A glutamate on a loop of retinol binding protein 7 stood out at this site, ringed by hydrogen bonds from CDR2 of the starting nanobody (VHH). The structures and outcomes described here all came from computation, and however plausible, none has been checked by experiment.

Target sequence: MAKLMKPQKVIQQNGDVFTIRTISSLRNYAIEFTVGKEFDEETKGVDNQKLKSLVTWDNGRLVCVQIGEKKNRGWVHWLEGDDLHLELTCEDQICKQVFKKVQETS

Starting nanobody: QVQLVESGGGLVQPGGSLRLSCAASGSIASINVMGWYRQAPGKQRELVAHILSGGSTFYADSVKGRFTISRDNAKNTVYLQMNSLKPEDTAVYYCNEYGLELDDYGGTLKLKYDSWGQGTQVTVSS

Modelled complex:
Amino acid sequence: MAKLMKPQKVIQQNGDVFTIRTISSLRNYAIEFTVGKEFDEETKGVDNQKLKSLVTWDNGRLVCVQIGEKKNRGWVHWLEGDDLHLELTCEDQICKQVFKKVQETS
Amino acid sequence: QVQLVESGGGLVQPGGSLRLSCAASGSIASINVMGWYRQAPGKQRELVAHILSGGSTFYADSVKGRFTISRDNAKNTVYLQMNSLKPEDTAVYYCNEYGLELDDYGGTLKLKYDSWGQGTQVTVSS
């Protein structure tokens, strides 16, 4: 389980295609996927694992299952109001994160 | 509940091939991972391969290039094609499937089941 450094999360969506970027002062991590379509993922700078991943929708939540060396690896992203929730799971470990929407001044 | 039944093990000479099959039945989760593990005498059970429902695979380094995992979703069956077998591949091979589900109120992806077959013996010997 990696420790978080006040990261920002940027999510771009075009139809079923998503780009999710996690941006911090120490590192950036990004994935791109089409919902329902399996993709390759490598967690460089996190735990350096090579994974095969699948993201699907479940009741308005974006659910990812990942396969690699470890079982029960995945994550869930969902919204509650303006808050983006993320829960990461790997084996018996769970990491919960909440990202507040960044306020823009116009 | 998910039940798993393996078949296809046996005795084979070094360099030979075997194909293992494993049929799953019961309440299979929509989010699931099928795979194969093995346990040699006196050793811990180790991962051989995993496969997602769309066919993407992960292999242990020791079998990469020699073993191929595949699945037939219509039959809920996973296969392991084992080529270029070596004496060190001698083990009991176990089929595995685990299913995941979300809880009702949060975003916790949890293990609904982690099911194992009874095992099938593969022996590689002259």

Residues are numbered sequentially along each chain, without an antibody numbering scheme. The glutamate was the target's E38. Beside it, the target's strands exposed a hydrophobic strip of V63, V65, I67 and V76, bordered by charged residues such as D58, R61 and E87. The binder's CDR1 and CDR2 covered the I67 end, its long CDR3 reached the R61 end, and framework and CDR3 residues met the target loop carrying K71 and N72. Each design was built on the best one so far, the working design, and its replacements were carried forward only if predicted binding improved.

L52F, in CDR2, gave weaker predicted binding. The leucine had nestled among the target's E38, K52, S53, V65 and I67. Phenylalanine kept these neighbors and reached target L54, but the binder's H50 lost contact with I67, and its D103 lost a backbone hydrogen bond to target R61. The larger ring may have shifted how the binder sat.

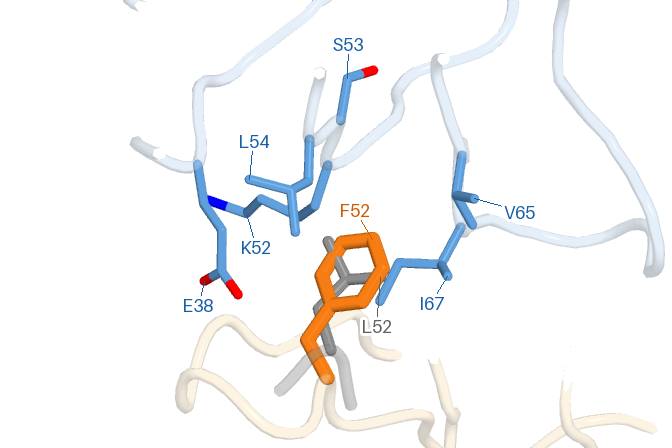
L52F near target E38, L54, V65 and I67, with the old side chain in gray, the new one in orange and target residues in blue. Throughout, dashed lines are the polar contacts of just the one model drawn; only those that persist from model to model count as bonds in the text.

With Y105G and G107N together in CDR3, predicted binding was stronger, and this became the working design. The tyrosine had made no lasting contact, and its glycine successor only grazed target R61. At position 107, glycine had skimmed the surface, whereas asparagine hydrogen-bonded to R61 and lay against target W78. The binder's D103 and T108 each lost a backbone hydrogen bond. An amide suits this mix of polar and aromatic neighbors, but neither replacement was tried alone, so the credit could not be divided.

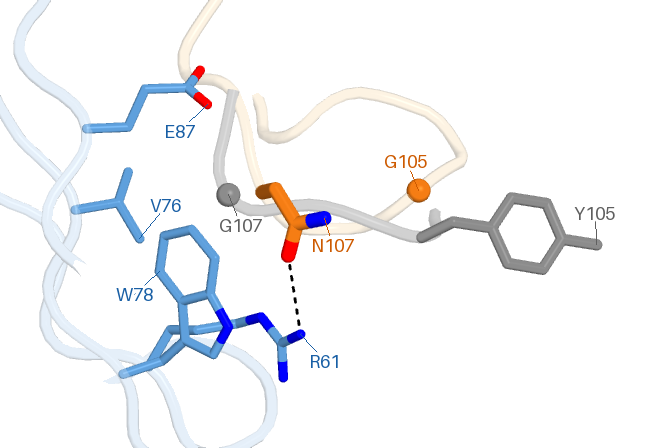
G107N and Y105G, with target R61, V76, W78 and E87.

S56Y in CDR2, paired with L111H in CDR3, made predicted binding much weaker. The serine had bonded to target E38 through both backbone and side chain, and the leucine had rested on target N72. The altered binder could not be placed reliably on the target, leaving no new contacts to interpret and no way to tell which replacement was responsible.

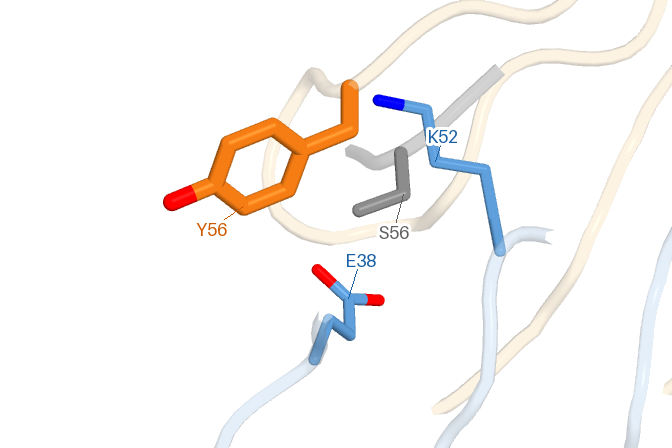
S56Y beside target E38 and K52.

Predicted binding grew stronger with T57A in CDR2, which joined the working design. The threonine's backbone had hydrogen-bonded to target K52, while alanine only brushed K52 and I67. Elsewhere, the binder's S53 gained a backbone hydrogen bond to E38 and its L102 regained contact with R61, although other CDR3 contacts lapsed. The smaller side chain perhaps let CDR2 settle differently, but the local contacts did not explain the gain.

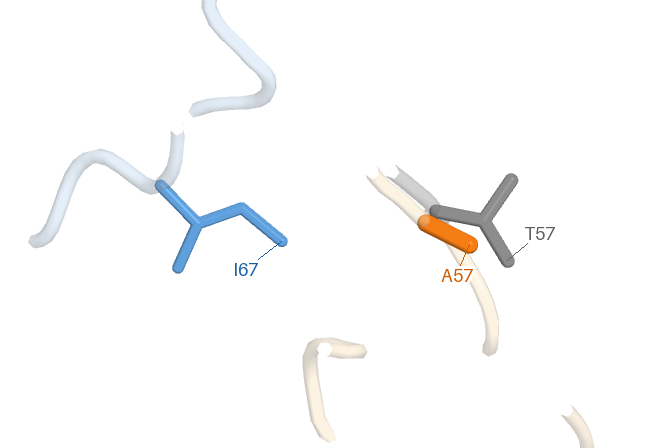
T57A next to target I67.

Combining V33A in CDR1 with G106E in CDR3 led to weaker predicted binding. Valine had pressed against target I67, which alanine could hardly reach. Glutamate gave up the glycine's backbone hydrogen bond to target R61, and the binder's D104 formed a salt bridge with R61 while coming close to the like-charged target D58. Thinner hydrophobic cover on I67 was a plausible cost, though it was not isolated.

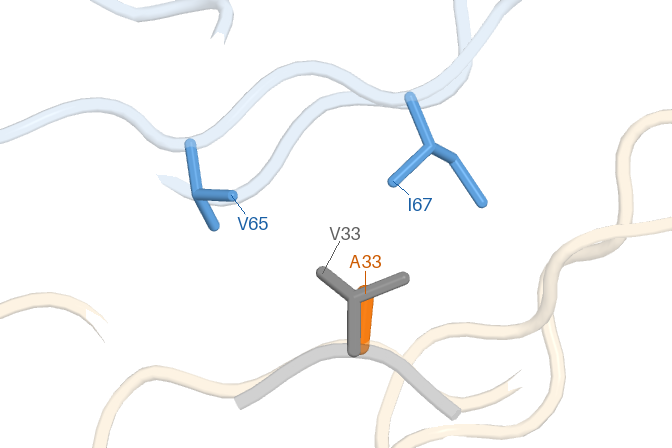
V33A with target V65 and I67.

G54Q, in CDR2, left predicted binding about the same. Glutamine preserved the glycine's backbone hydrogen bond to target E38, lay against that residue and added bonds to the backbone of target G36 and E38. There was evidently room for a side chain, but exposed hydrogen bonds often earn little because they displace equally good bonds to water.

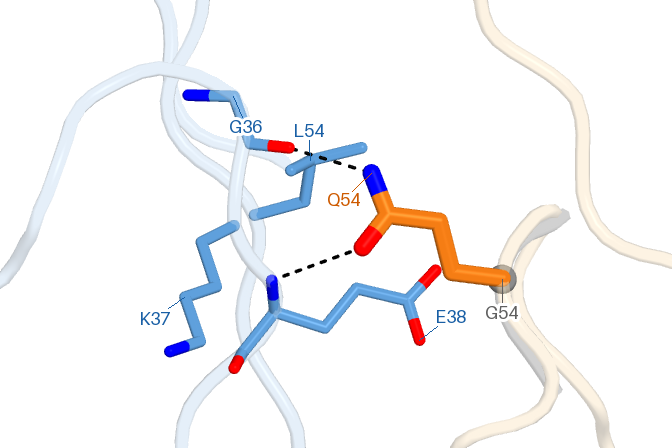
G54Q with target G36, K37, E38 and L54.

A much weaker predicted binding followed from G54Y in CDR2 together with T108K in CDR3. Tyrosine retained the backbone bond to target E38 and leaned on E38 and target L54. Lysine stayed against target E87, but lost the threonine's hydrogen bond and formed no salt bridge in its place. Either that loss or the bulk of the tyrosine could have contributed. Placing opposite charges side by side was not enough to pair them.

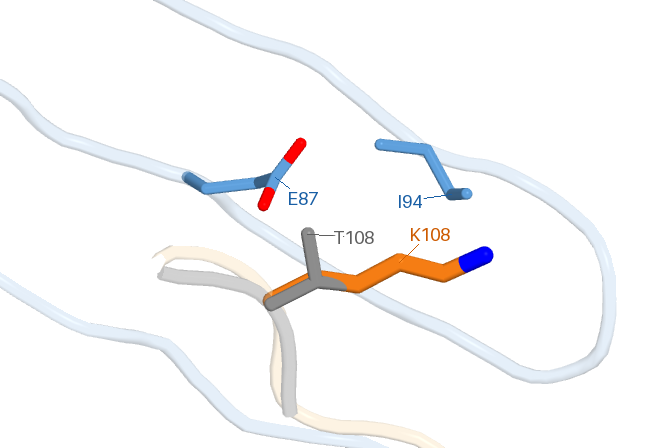
T108K near target E87 and I94.

After G55N in CDR2, predicted binding was essentially unchanged. The glycine's backbone hydrogen bond to target E38 disappeared, and asparagine made only glancing contact there, while the binder's L100 picked up target N72. The remaining bonds around E38 may have been enough to hold the loop.

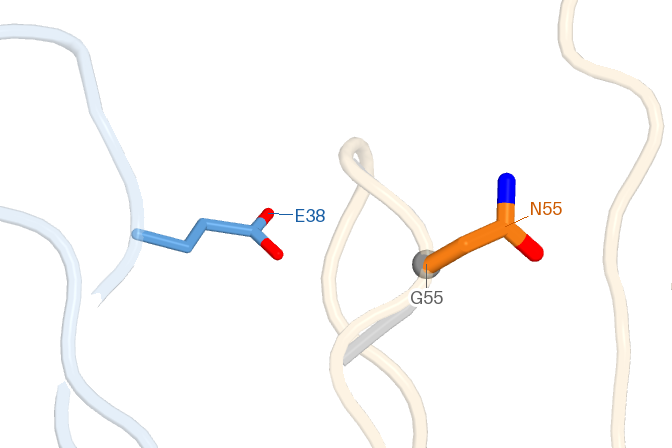
G55N beside target E38.

V33M, in CDR1, weakened predicted binding. Methionine touched target I67 as valine had, but the binder's L52 lost contact with target V65 and its S53 lost the backbone bond to E38. The longer side chain probably disturbed neighboring CDR2, suggesting that size mattered here as well as hydrophobicity.

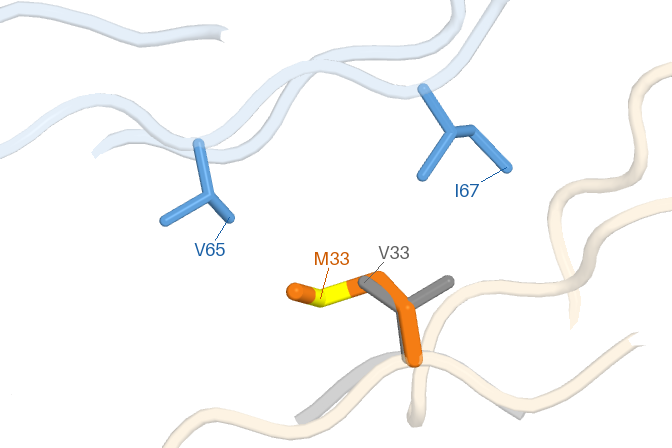
V33M with target V65 and I67.

For L52Y in CDR2, predicted binding was far weaker. Tyrosine held on to target V65 and I67 and reached L54, but gave up the leucine's contacts with target E38, K52 and S53. The binder's S53, G54 and G55 all lost their backbone bonds to E38. As with phenylalanine, the ring seemed too large, and the added hydroxyl may have helped pry the turn away from the glutamate.

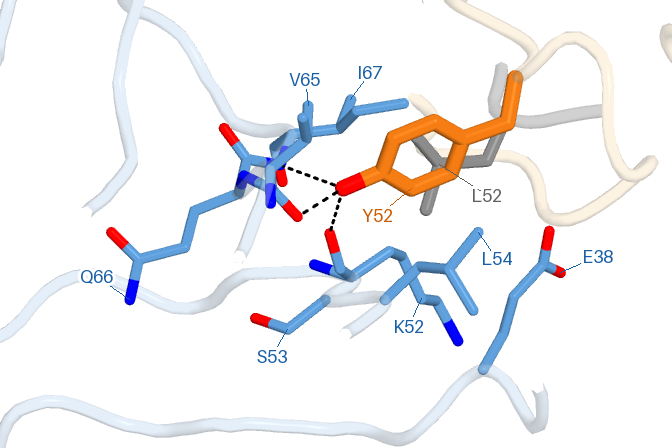
L52Y among target E38, K52, S53, L54, V65 and I67.

S56D, in CDR2, made little difference to predicted binding. Aspartate kept the backbone bond to target E38 and the contacts with E38 and K52, but lost the serine's side-chain bond and brought negative charge close to target E38 and D40. The nearby positive charge of target K52 may have softened the repulsion. The serine hydroxyl therefore did not appear essential.

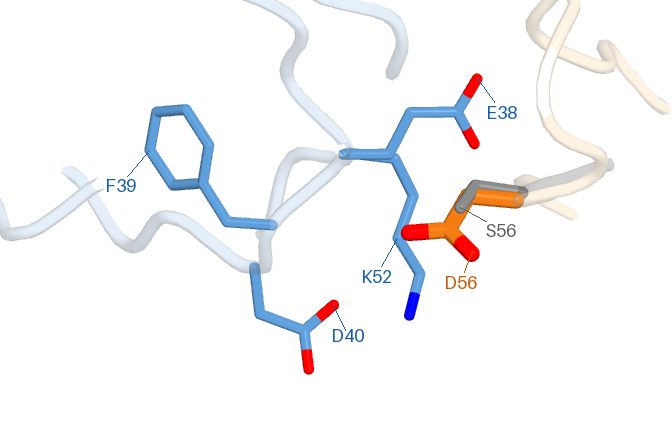
S56D with target E38, F39, D40 and K52.

Predicted binding also held roughly level with G106I in CDR3. The glycine's backbone bond to target R61 was lost, and isoleucine found no stable partner. The binder's L102 and L109 slipped off target V63 and G74, respectively. This part of the loop seemed able to rearrange at little cost.

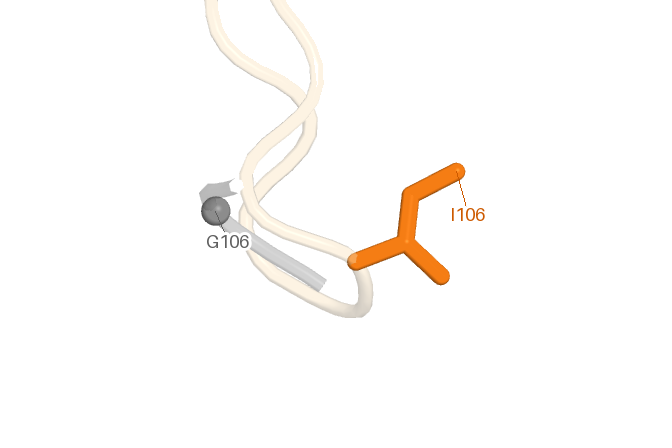
G106I, with the previous binder laid onto the new pose and no target residue near enough to draw.

L52K, in CDR2, weakened predicted binding sharply. Lysine formed a salt bridge with target E38 and still touched I67, but abandoned the leucine's contacts with target K52, S53 and V65. The binder's S53 and G54 lost their backbone bonds to E38, and its I31 left V65. The salt bridge apparently could not repay the loss of a snug hydrophobic side chain and the bonds around it.

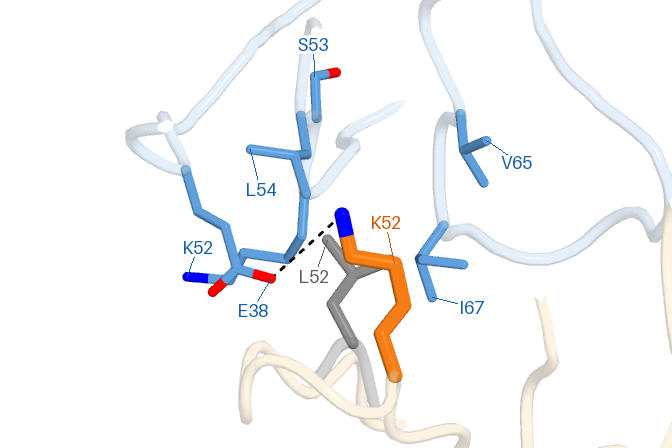
L52K among target E38, K52, S53, V65 and I67.

With G106D in CDR3, predicted binding scarcely moved. Like isoleucine, aspartate lost the backbone bond to target R61 and made no persistent contact of its own. The binder's D104 paired with R61 while approaching target D58, as it had in the design containing G106E. That such different side chains were tolerated suggested position 106 faced mostly solvent, and made V33A the likelier cause of that earlier decline.

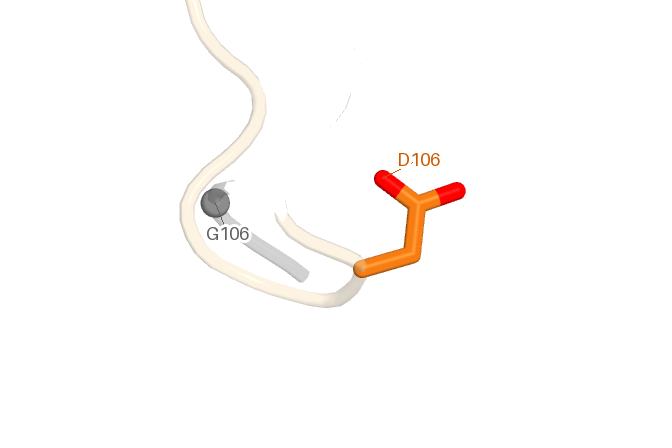
G106D, with the earlier binder superposed on the new pose and no target residue within drawing range.

L102F, in CDR3, strengthened predicted binding and was taken into the working design. Phenylalanine occupied the same patch as leucine, among target D58, R61, V63 and V76. The binder's N107 gained a hydrogen bond to target E80 and its L109 moved from V63 to V76, while its I31 and L100 lost contact with V65. A broad, flat ring may have covered the valines and the arginine side chain more fully.

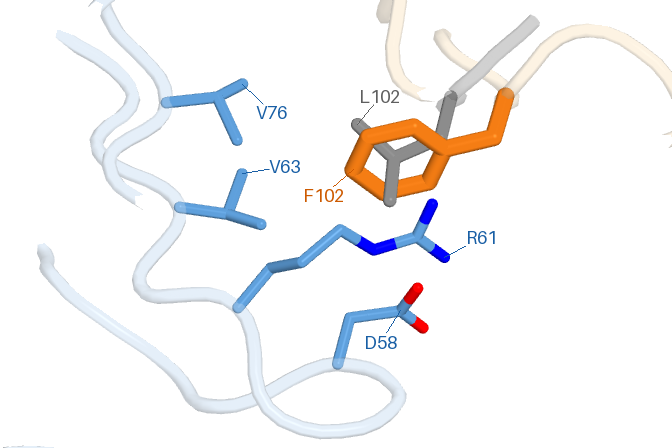
L102F among target D58, R61, V63 and V76.

When I31P in CDR1 was combined with F102Y in CDR3, predicted binding became much weaker. Proline made firmer contact with target V65 than the isoleucine had. Tyrosine hydrogen-bonded to target R61 and stayed on V76, but lost D58 and V63. The binder's L52 also left V65, and G106 lost its bond to R61. The hydroxyl may have drawn the ring out of its seat, or proline may have distorted CDR1, and the pairing could not distinguish these.

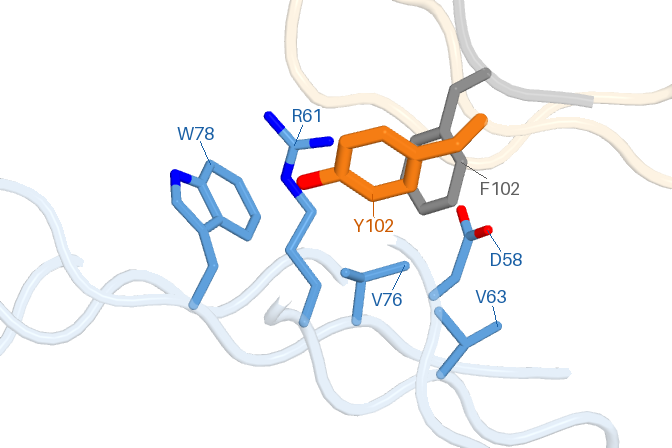
F102Y with target D58, R61, V63, V76 and W78.

Y98R, in CDR3, produced far weaker predicted binding. Tyrosine had lain against target K71 and N72 and hydrogen-bonded to the N72 backbone, whereas arginine hardly met N72 at all. The binder's N96 lost its bond to K71, N107 lost its bond to R61, and framework L47 came away from target E69. A flexible positive side chain was probably a poor substitute for a ring beside this lysine-bearing loop.

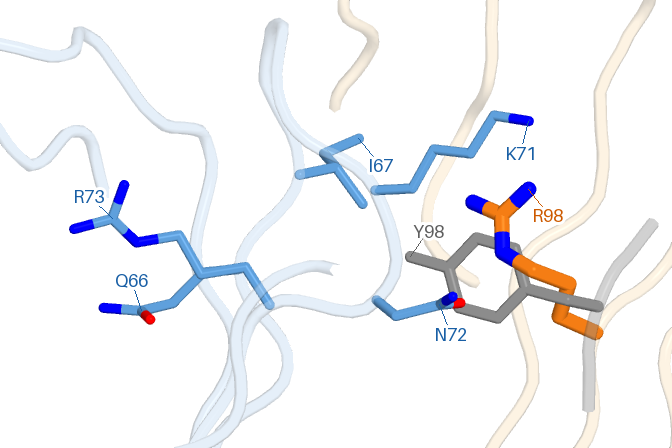
Y98R near target I67, K71, N72 and R73.

Predicted binding was much weaker with F58R in CDR2 and G106D in CDR3. Phenylalanine had covered target I67, G68 and E69. Arginine lost E69, reached K52 and bonded to the backbone of target K50 and G68. The aspartate's backbone bonded to target K96 instead of R61, and the binder's F102 lost D58 and V63. Because G106D alone had been neutral, albeit before L102F, suspicion fell mainly on F58R, which exchanged an aromatic face for positive charge near target lysines.

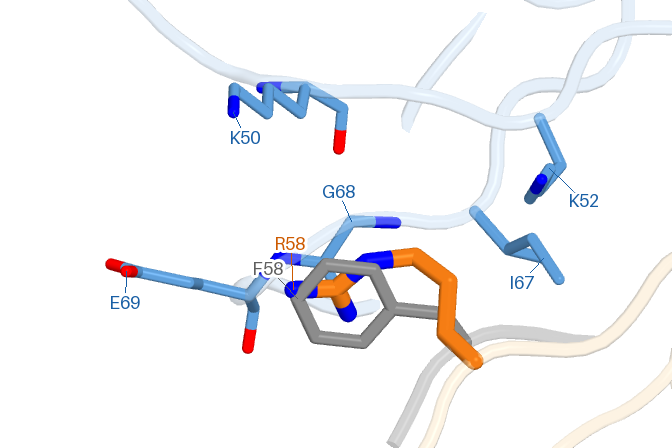
F58R with target K50, K52, I67, G68 and E69.

N107W, in CDR3, resulted in weaker predicted binding. Tryptophan lay against target R61 and W78, but lost the asparagine's hydrogen bonds to R61 and E80. An amide can both accept from an arginine and donate to a glutamate, and the extra aromatic surface seemingly did not make up for that.

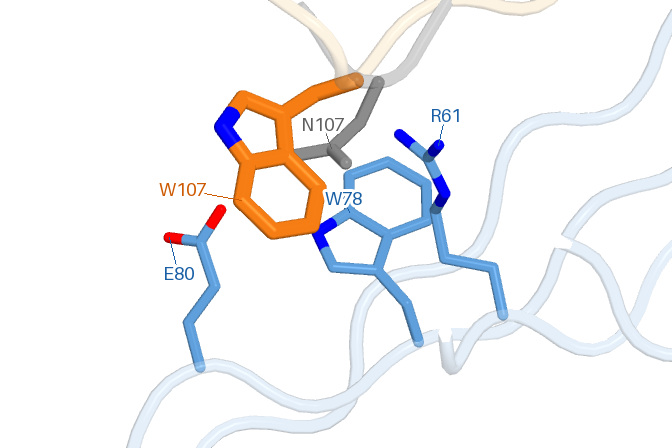
N107W beside target R61, W78 and E80.

The best design overall carried T57A, L102F, Y105G and G107N. Its predicted binding was much stronger than that of the starting nanobody, and its interface was modelled with confidence.

Final nanobody: QVQLVESGGGLVQPGGSLRLSCAASGSIASINVMGWYRQAPGKQRELVAHILSGGSAFYADSVKGRFTISRDNAKNTVYLQMNSLKPEDTAVYYCNEYGLEFDDGGNTLKLKYDSWGQGTQVTVSS

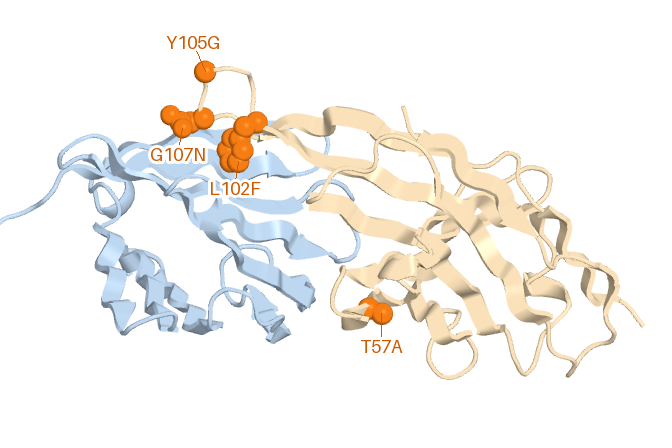
The whole final complex, with the target in pale blue, the binder in pale orange and the side chains that differ from the start as orange spheres.

Taken together, the predictions favored closely fitted hydrophobic side chains along the target's strands, with polar partners at the margins. Over target V65 and I67, they favored leucine at binder position 52, valine at 33 and, less directly shown, phenylalanine at 58. Leucine 52 appeared to support the CDR2 turn whose backbone bonded to target E38, and alanine was preferred to threonine at 57. The target's K71 and N72 suited tyrosine at binder position 98. At the far end, the predictions favored phenylalanine at 102 over target V63 and V76, and asparagine at 107 between R61 and E80, which arrived alongside glycine at 105. Threonine at 108 kept a hydrogen bond to target E87, though its contribution was never isolated.

Binder positions 54, 55, 56 and 106 tolerated the single replacements tried, without predicted gain. The changes to avoid were rings or lysine at 52, methionine at 33, arginine at 98 and tryptophan at 107, and probably also alanine at 33 and arginine at 58. On this surface, a new salt bridge or hydrogen bond was not predicted to compensate for disturbing a well-seated hydrophobic side chain.